Client: How does a binder cover a patch of exposed aromatic rings while also satisfying the charged and polar groups around it? That is the problem at this site on a CSD domain-containing protein from Pedobacter.

The target sequence is: MPRGTVKWYNPSRGFGFICPEDGTEFVFADCEKVVGHQKELKEGIEVDYQVLNLKNGKQAVEIKMLNRN

The starting nanobody is: QVQLVESGGGLVQPGGSLRLSCVASGFTFPDSPDYWLGWFRQAPGKEREGLSLIDIRDGSTTSYSDSVKGRFTISRDNAKNTVYLQMNSLKPEDTAVYYCVAVIWFGGRWTLYWGQGTQVTVSS

Co-folded model of the target and the binder:
Amino acid sequence: MPRGTVKWYNPSRGFGFICPEDGTEFVFADCEKVVGHQKELKEGIEVDYQVLNLKNGKQAVEIKMLNRN
Amino acid sequence: QVQLVESGGGLVQPGGSLRLSCVASGFTFPDSPDYWLGWFRQAPGKEREGLSLIDIRDGSTTSYSDSVKGRFTISRDNAKNTVYLQMNSLKPEDTAVYYCVAVIWFGGRWTLYWGQGTQVTVSS
Repeated sequence: MPRGTVKWYNPSRGFGFICPEDGTEFVFADCEKVVGHQKELKEGIEVDYQVLNLKNGKQAVEIKMLNRN
Repeated sequence: QVQLVESGGGLVQPGGSLRLSCVASGFTFPDSPDYWLGWFRQAPGKEREGLSLIDIRDGSTTSYSDSVKGRFTISRDNAKNTVYLQMNSLKPEDTAVYYCVAVIWFGGRWTLYWGQGTQVTVSS
């Protein structure tokens, strides 16, 4: 399962980018693709996700924030 | 249909400056969507790196990539539908294809558009 870190996140607009841990190109992240009811991300958190390869770039889906407790 | 056209690339010596331009067109959406414009780059053999995005309505920006912070500045001219990247104190490591990107909210979802890129080469 791909894993990465949210690099940029705009909380007022609900989007950001994930920097994959394997060094591949950044993946667009829409907070609406976060699993569960809390549709939010935070810059600097680690996530597990799946990649959709679209004509205009990679997008993350099924984004799971990793526990920071 | 959204189009982004980059210009201003070229060959420059280390320590030099360039200003890239990105002219945006084709934003004929019924609801005049919110959007951000910005810059990414891809050096040979490396991942595509985000540099910064700017909100075209209020001028707020994301942070800059650490590799360019303090040397590059994003700005806008809404009358010309243009975003700029001022690049100062250029280094050979800045050699890359520079892409303009648009992040657009429309129809209940985010959509990305990419330009075709402009080459910047920093070499003595």

Consultant: With each chain numbered sequentially, the target's patch comprises W8, F15, F17, F26 and F28, bordered by N10, R13, E25 and N56. The nanobody covers the rings with framework F40 and the CDR residues W36, L53, V103, W110 and L112. All structures and binding effects here are computed estimates, and only experiments could confirm them.

Client: What do V103Y and L112I do in CDR3?

Consultant: Computed binding goes down. Originally, V103 rests against target F15 and F28, while L112 covers F17 and F28 and hydrogen-bonds through its backbone to N56. A bulky tyrosine or a differently branched isoleucine may fit poorly, but the mutant has no reliable pose to inspect.

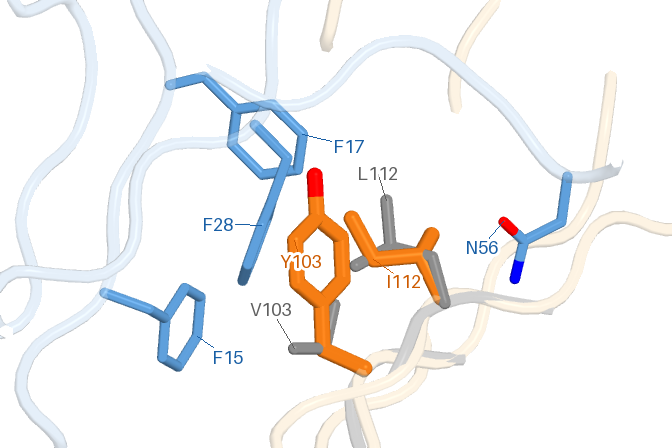
V103Y and L112I are overlaid on the earlier pose near F15, F17, F28 and N56, with old side chains gray, new ones orange and target residues blue. The close-ups each come from a single predicted structure, whose polar contacts are dashed; the text follows the consensus of the predictions, so the two can differ.

Client: And D34N with V103I?

Consultant: Predicted affinity is lower. D34 in CDR1 forms a salt bridge with target R13, which neutral asparagine cannot do. That may be the cost, though the pose is uncertain and the larger side chain at 103 could contribute.

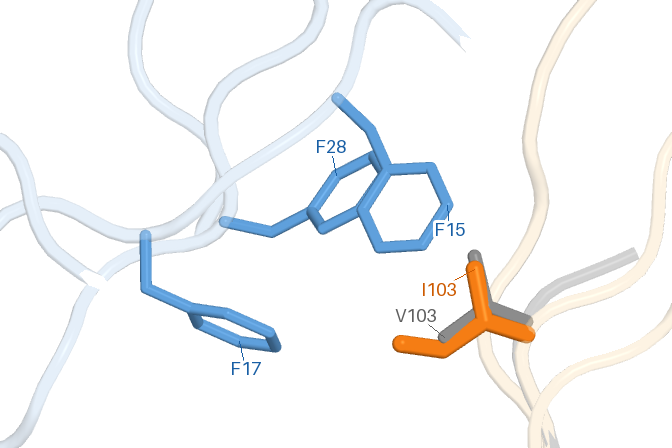
V103I is shown beside target F15, F17 and F28.

Client: What about R57N and T62D in CDR2?

Consultant: The pair is predicted to be harmful. Removing R57 should ease repulsion from target R13, but T62 grazes target W8, and a carboxylate may be unwelcome beside that ring. Without a dependable pose, this remains an inference.

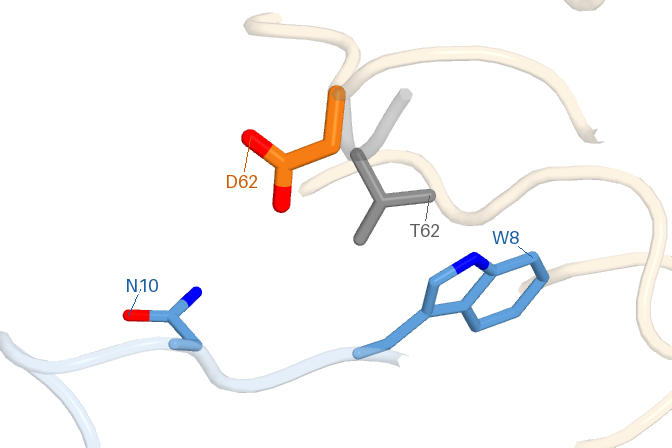
T62D is overlaid on the earlier pose near target W8 and N10.

Client: Suppose D55I accompanies L112I?

Consultant: The predicted effect is negative, so the starting design stays. D55 in CDR2 only brushes target R13, but isoleucine removes a complementary charge there. L112I may also disturb packing against target F17 and F28, although the mutant's placement is unresolved.

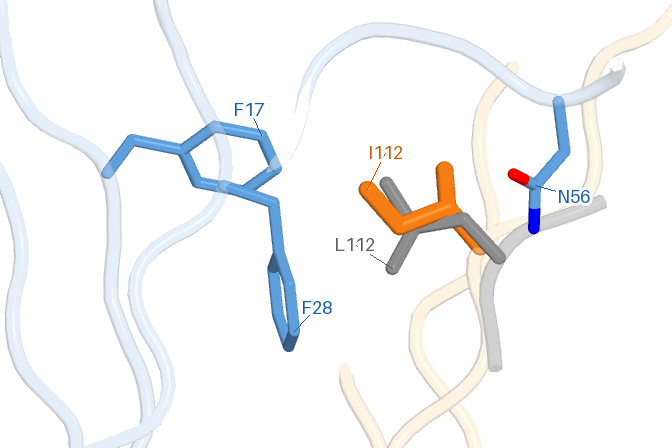
L112I appears with target F17, F28 and N56.

Client: How do W36V and V103I fare?

Consultant: Computed binding goes up, making this the best design so far. In CDR1, the smaller V36 keeps target R13 and F15 but gives up N10, which now hydrogen-bonds to binder D55. I103 reaches target F17 as well as F15 and F28, while binder E47 loses its contact with G23. Trimming one side chain may let the other settle across the rings, but neither mutation can be credited alone. Both carry forward.

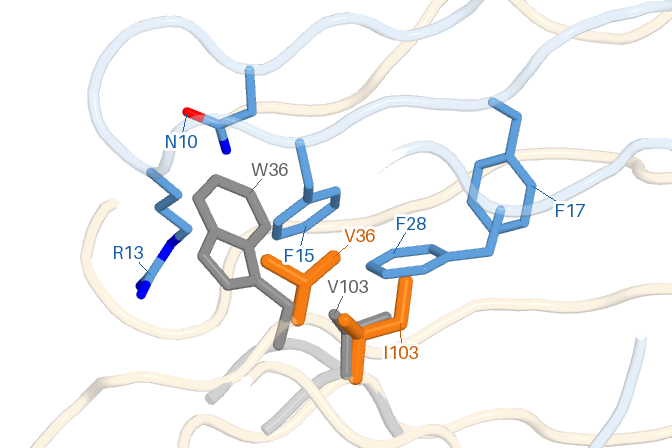
W36V and V103I are shown among target N10, R13, F15, F17 and F28.

Client: On that background, what about D34N and T61V?

Consultant: Predicted affinity is about the same, and neither is kept. The salt bridge from position 34 to target R13 dwindles to a glancing contact, while position 61 in CDR2 has no steady target contact either way. Binder D55 also pairs with R13 in this background, which may cushion the loss.

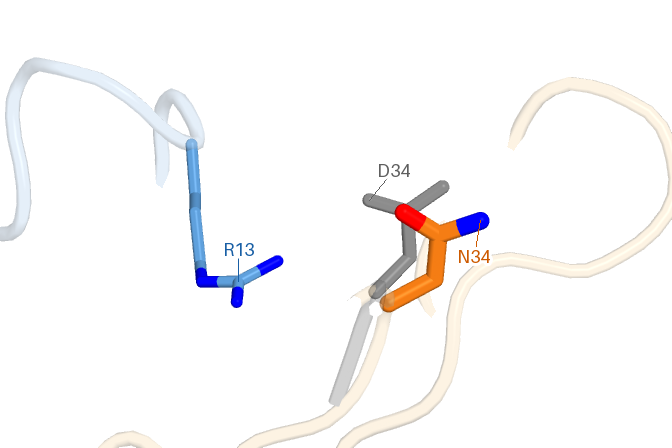
D34N is shown next to target R13.

Client: What happens with Y35F and W110D?

Consultant: Computed binding drops sharply. Y35 in CDR1 hardly meets the target, whereas W110 in CDR3 lies against R13, F15 and F28 and hydrogen-bonds to the R13 backbone. Aspartate lacks both the broad ring and its hydrogen-bond donor, plausibly explaining why no convincing pose emerges.

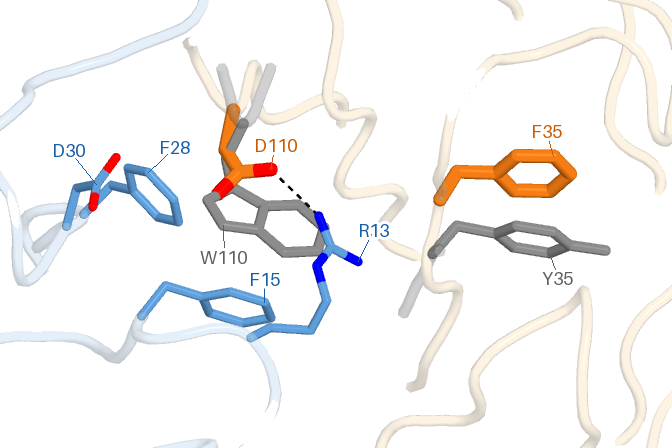
W110D and Y35F appear with target R13, F15, F28 and D30.

Client: And T62I with W110I?

Consultant: Predicted affinity is much lower, with no settled pose. Isoleucine keeps position 110 hydrophobic, but supplies neither tryptophan's flat face nor its ring NH. T62 rests against target W8 in the best design so far, so its replacement could matter too.

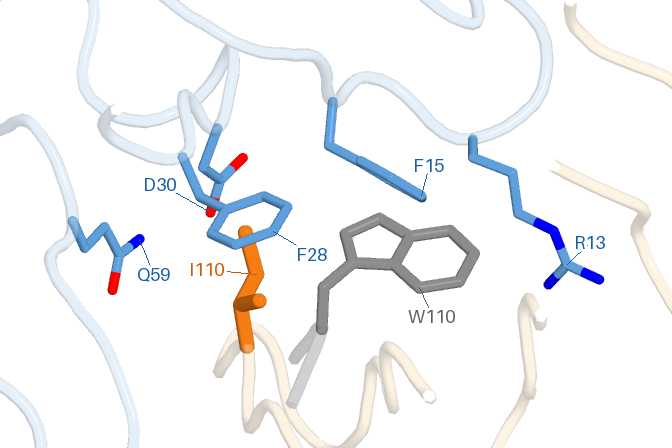
W110I is shown near target R13, F15, F28, D30 and Q59.

Client: What comes of R57S and L112P?

Consultant: The predicted effect is strongly negative. Proline keeps target F28 but loses F17 and the backbone hydrogen bond to N56, and binder L53 also loses F17. S57 trades a hydrogen bond to target S12 for one to R13 and removes the repulsion. Binder E47 shifts toward target C19 and F26, and binder Y113 meets N56, but these gains apparently cannot compensate.

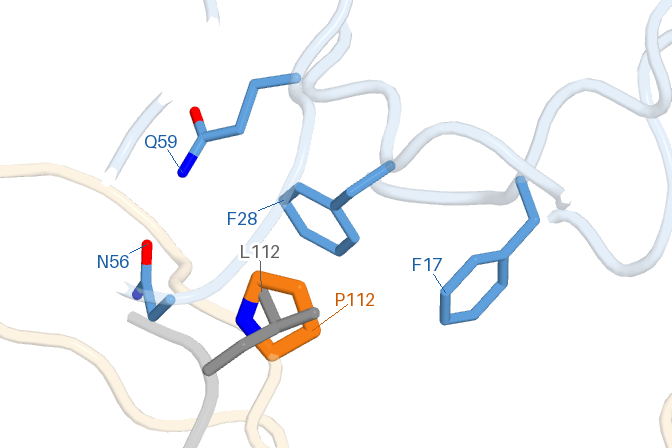
L112P appears beside target F17, F28, N56 and Q59.

Client: How about P33V with D55L?

Consultant: Computed binding goes far down. P33 in CDR1 only skims target R13, but D55 hydrogen-bonds to N10 and forms a salt bridge with R13. Leucine can do neither, making it the likelier cause, though the mutant cannot be placed reliably.

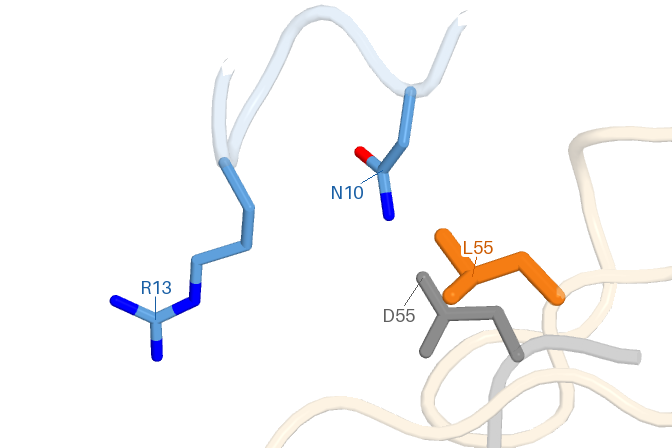
D55L is shown with target N10 and R13.

Client: What do V36E and L112K do?

Consultant: They are predicted to be very harmful. V36 covers target R13 and F15, and L112 covers F17 and F28. No trustworthy pose results, but burying charges against those rings probably costs more than glutamate could recover from R13.

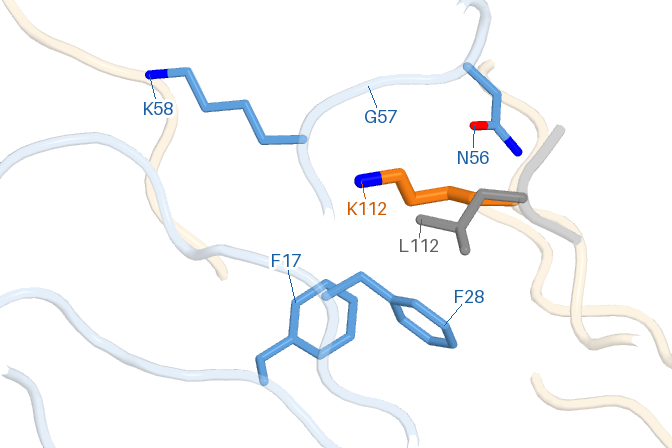
L112K appears near target F17, F28, N56 and K58.

Client: And D55I with L112S?

Consultant: Predicted affinity is far lower, and the binding geometry is unclear. Isoleucine cannot reproduce the polar bonds from D55 to target N10 and R13, and serine offers little surface for F17 and F28. Either loss could be responsible.

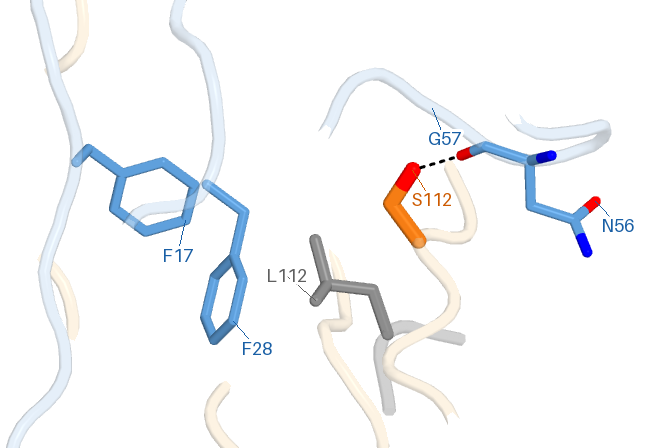
L112S is shown beside target F17, F28, N56 and G57.

Client: What about P33K and F106I?

Consultant: The predicted effect is positive, and both join the best design so far. K33 only skims target R13, as proline does, and position 106 in CDR3 has no steady target contact before or after. The contacts do not explain this gain.

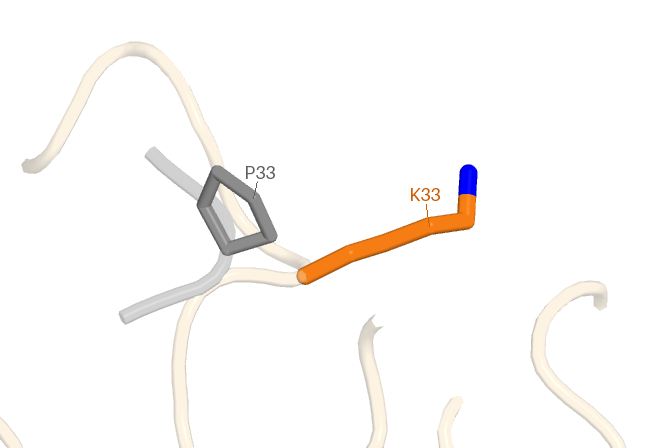
P33K is shown with no target residue close enough to draw.

Client: How do V36Y and I103V compare?

Consultant: Computed binding falls steeply, leaving no credible pose. V36 and I103 share target F15, with I103 also spanning F17 and F28. An aromatic at 36 and valine at 103 resemble the starting arrangement, and may crowd one spot while underfilling the other.

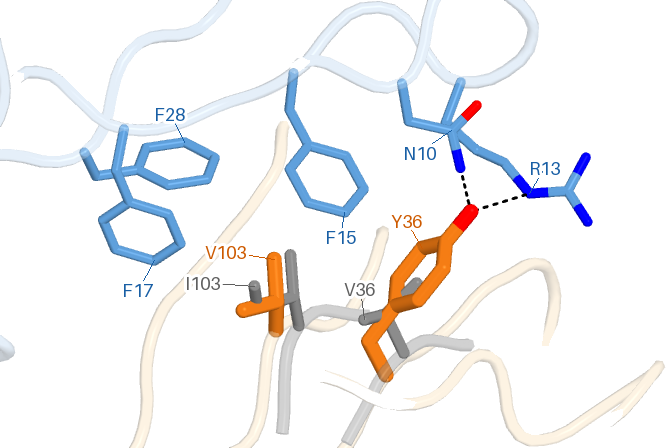
V36Y and I103V appear among target N10, R13, F15, F17 and F28.

Client: And D34E with W110Y?

Consultant: Predicted affinity is lower. Tyrosine retains tryptophan's contacts with target R13, F15 and F28, including the backbone hydrogen bond, while E34 loses the R13 salt bridge despite keeping its charge. Glutamate's extra length or tyrosine's smaller ring could account for the decline.

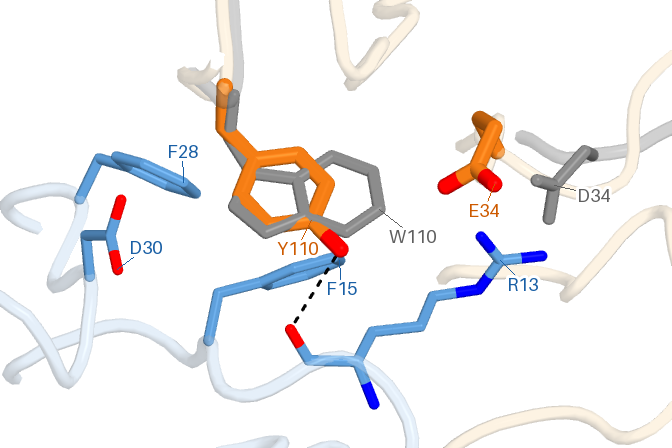
W110Y and D34E are shown with target R13, F15, F28 and D30.

Client: What happens with L37M and T61V?

Consultant: The pair is predicted to be helpful, and both are kept. Neither position 37 in CDR1 nor 61 in CDR2 steadily touches the target, before or after. An indirect effect on the nanobody's shape is possible, but the contacts offer no explanation.

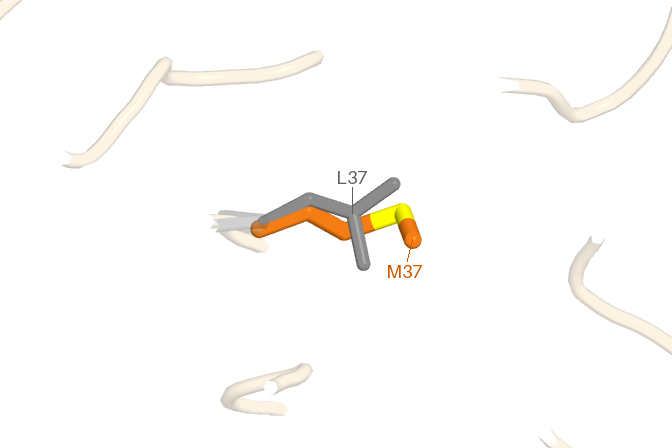
L37M is shown without any target residue near enough to draw.

Client: Which design comes out best overall?

Consultant: The one carrying P33K, W36V, L37M, T61V, V103I and F106I. Its predicted affinity is far higher than the starting design's, with moderate confidence in the modelled interface.

Its sequence is: QVQLVESGGGLVQPGGSLRLSCVASGFTFPDSKDYVMGWFRQAPGKEREGLSLIDIRDGSVTSYSDSVKGRFTISRDNAKNTVYLQMNSLKPEDTAVYYCVAIIWIGGRWTLYWGQGTQVTVSS

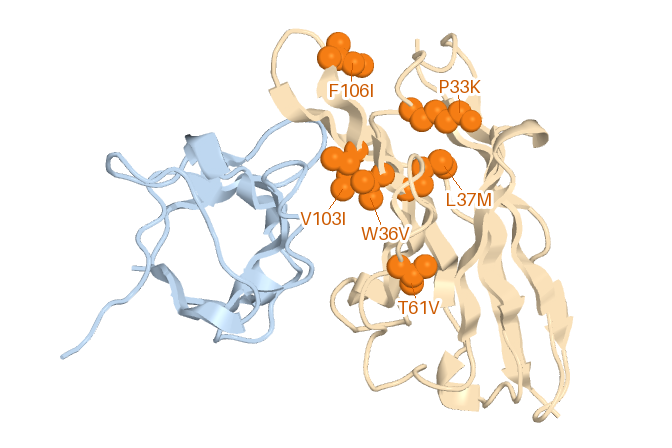
The final complex shows the target in pale blue and the binder in pale orange, with side chains that differ from the start as orange spheres.

Client: So what does this target want from a binder?

Consultant: The predictions favor a fitted hydrophobic cover for target F15, F17 and F28: a small valine at binder position 36, isoleucine at 103, a broad aromatic with a hydrogen-bond donor at 110, and leucine at 112. Binder F40, L53 and T62 cover target W8. Around the rim, they favor aspartates at 34 and 55 facing target R13, with D55 also bonding to N10, and an intact backbone hydrogen bond from 112 to target N56.

They disfavor bulk or charge at 36, hydrophobic replacements at 55, nonaromatic residues at 110, and proline, serine, lysine or even isoleucine at 112. Since the mutations come in pairs, each single-position preference remains an inference.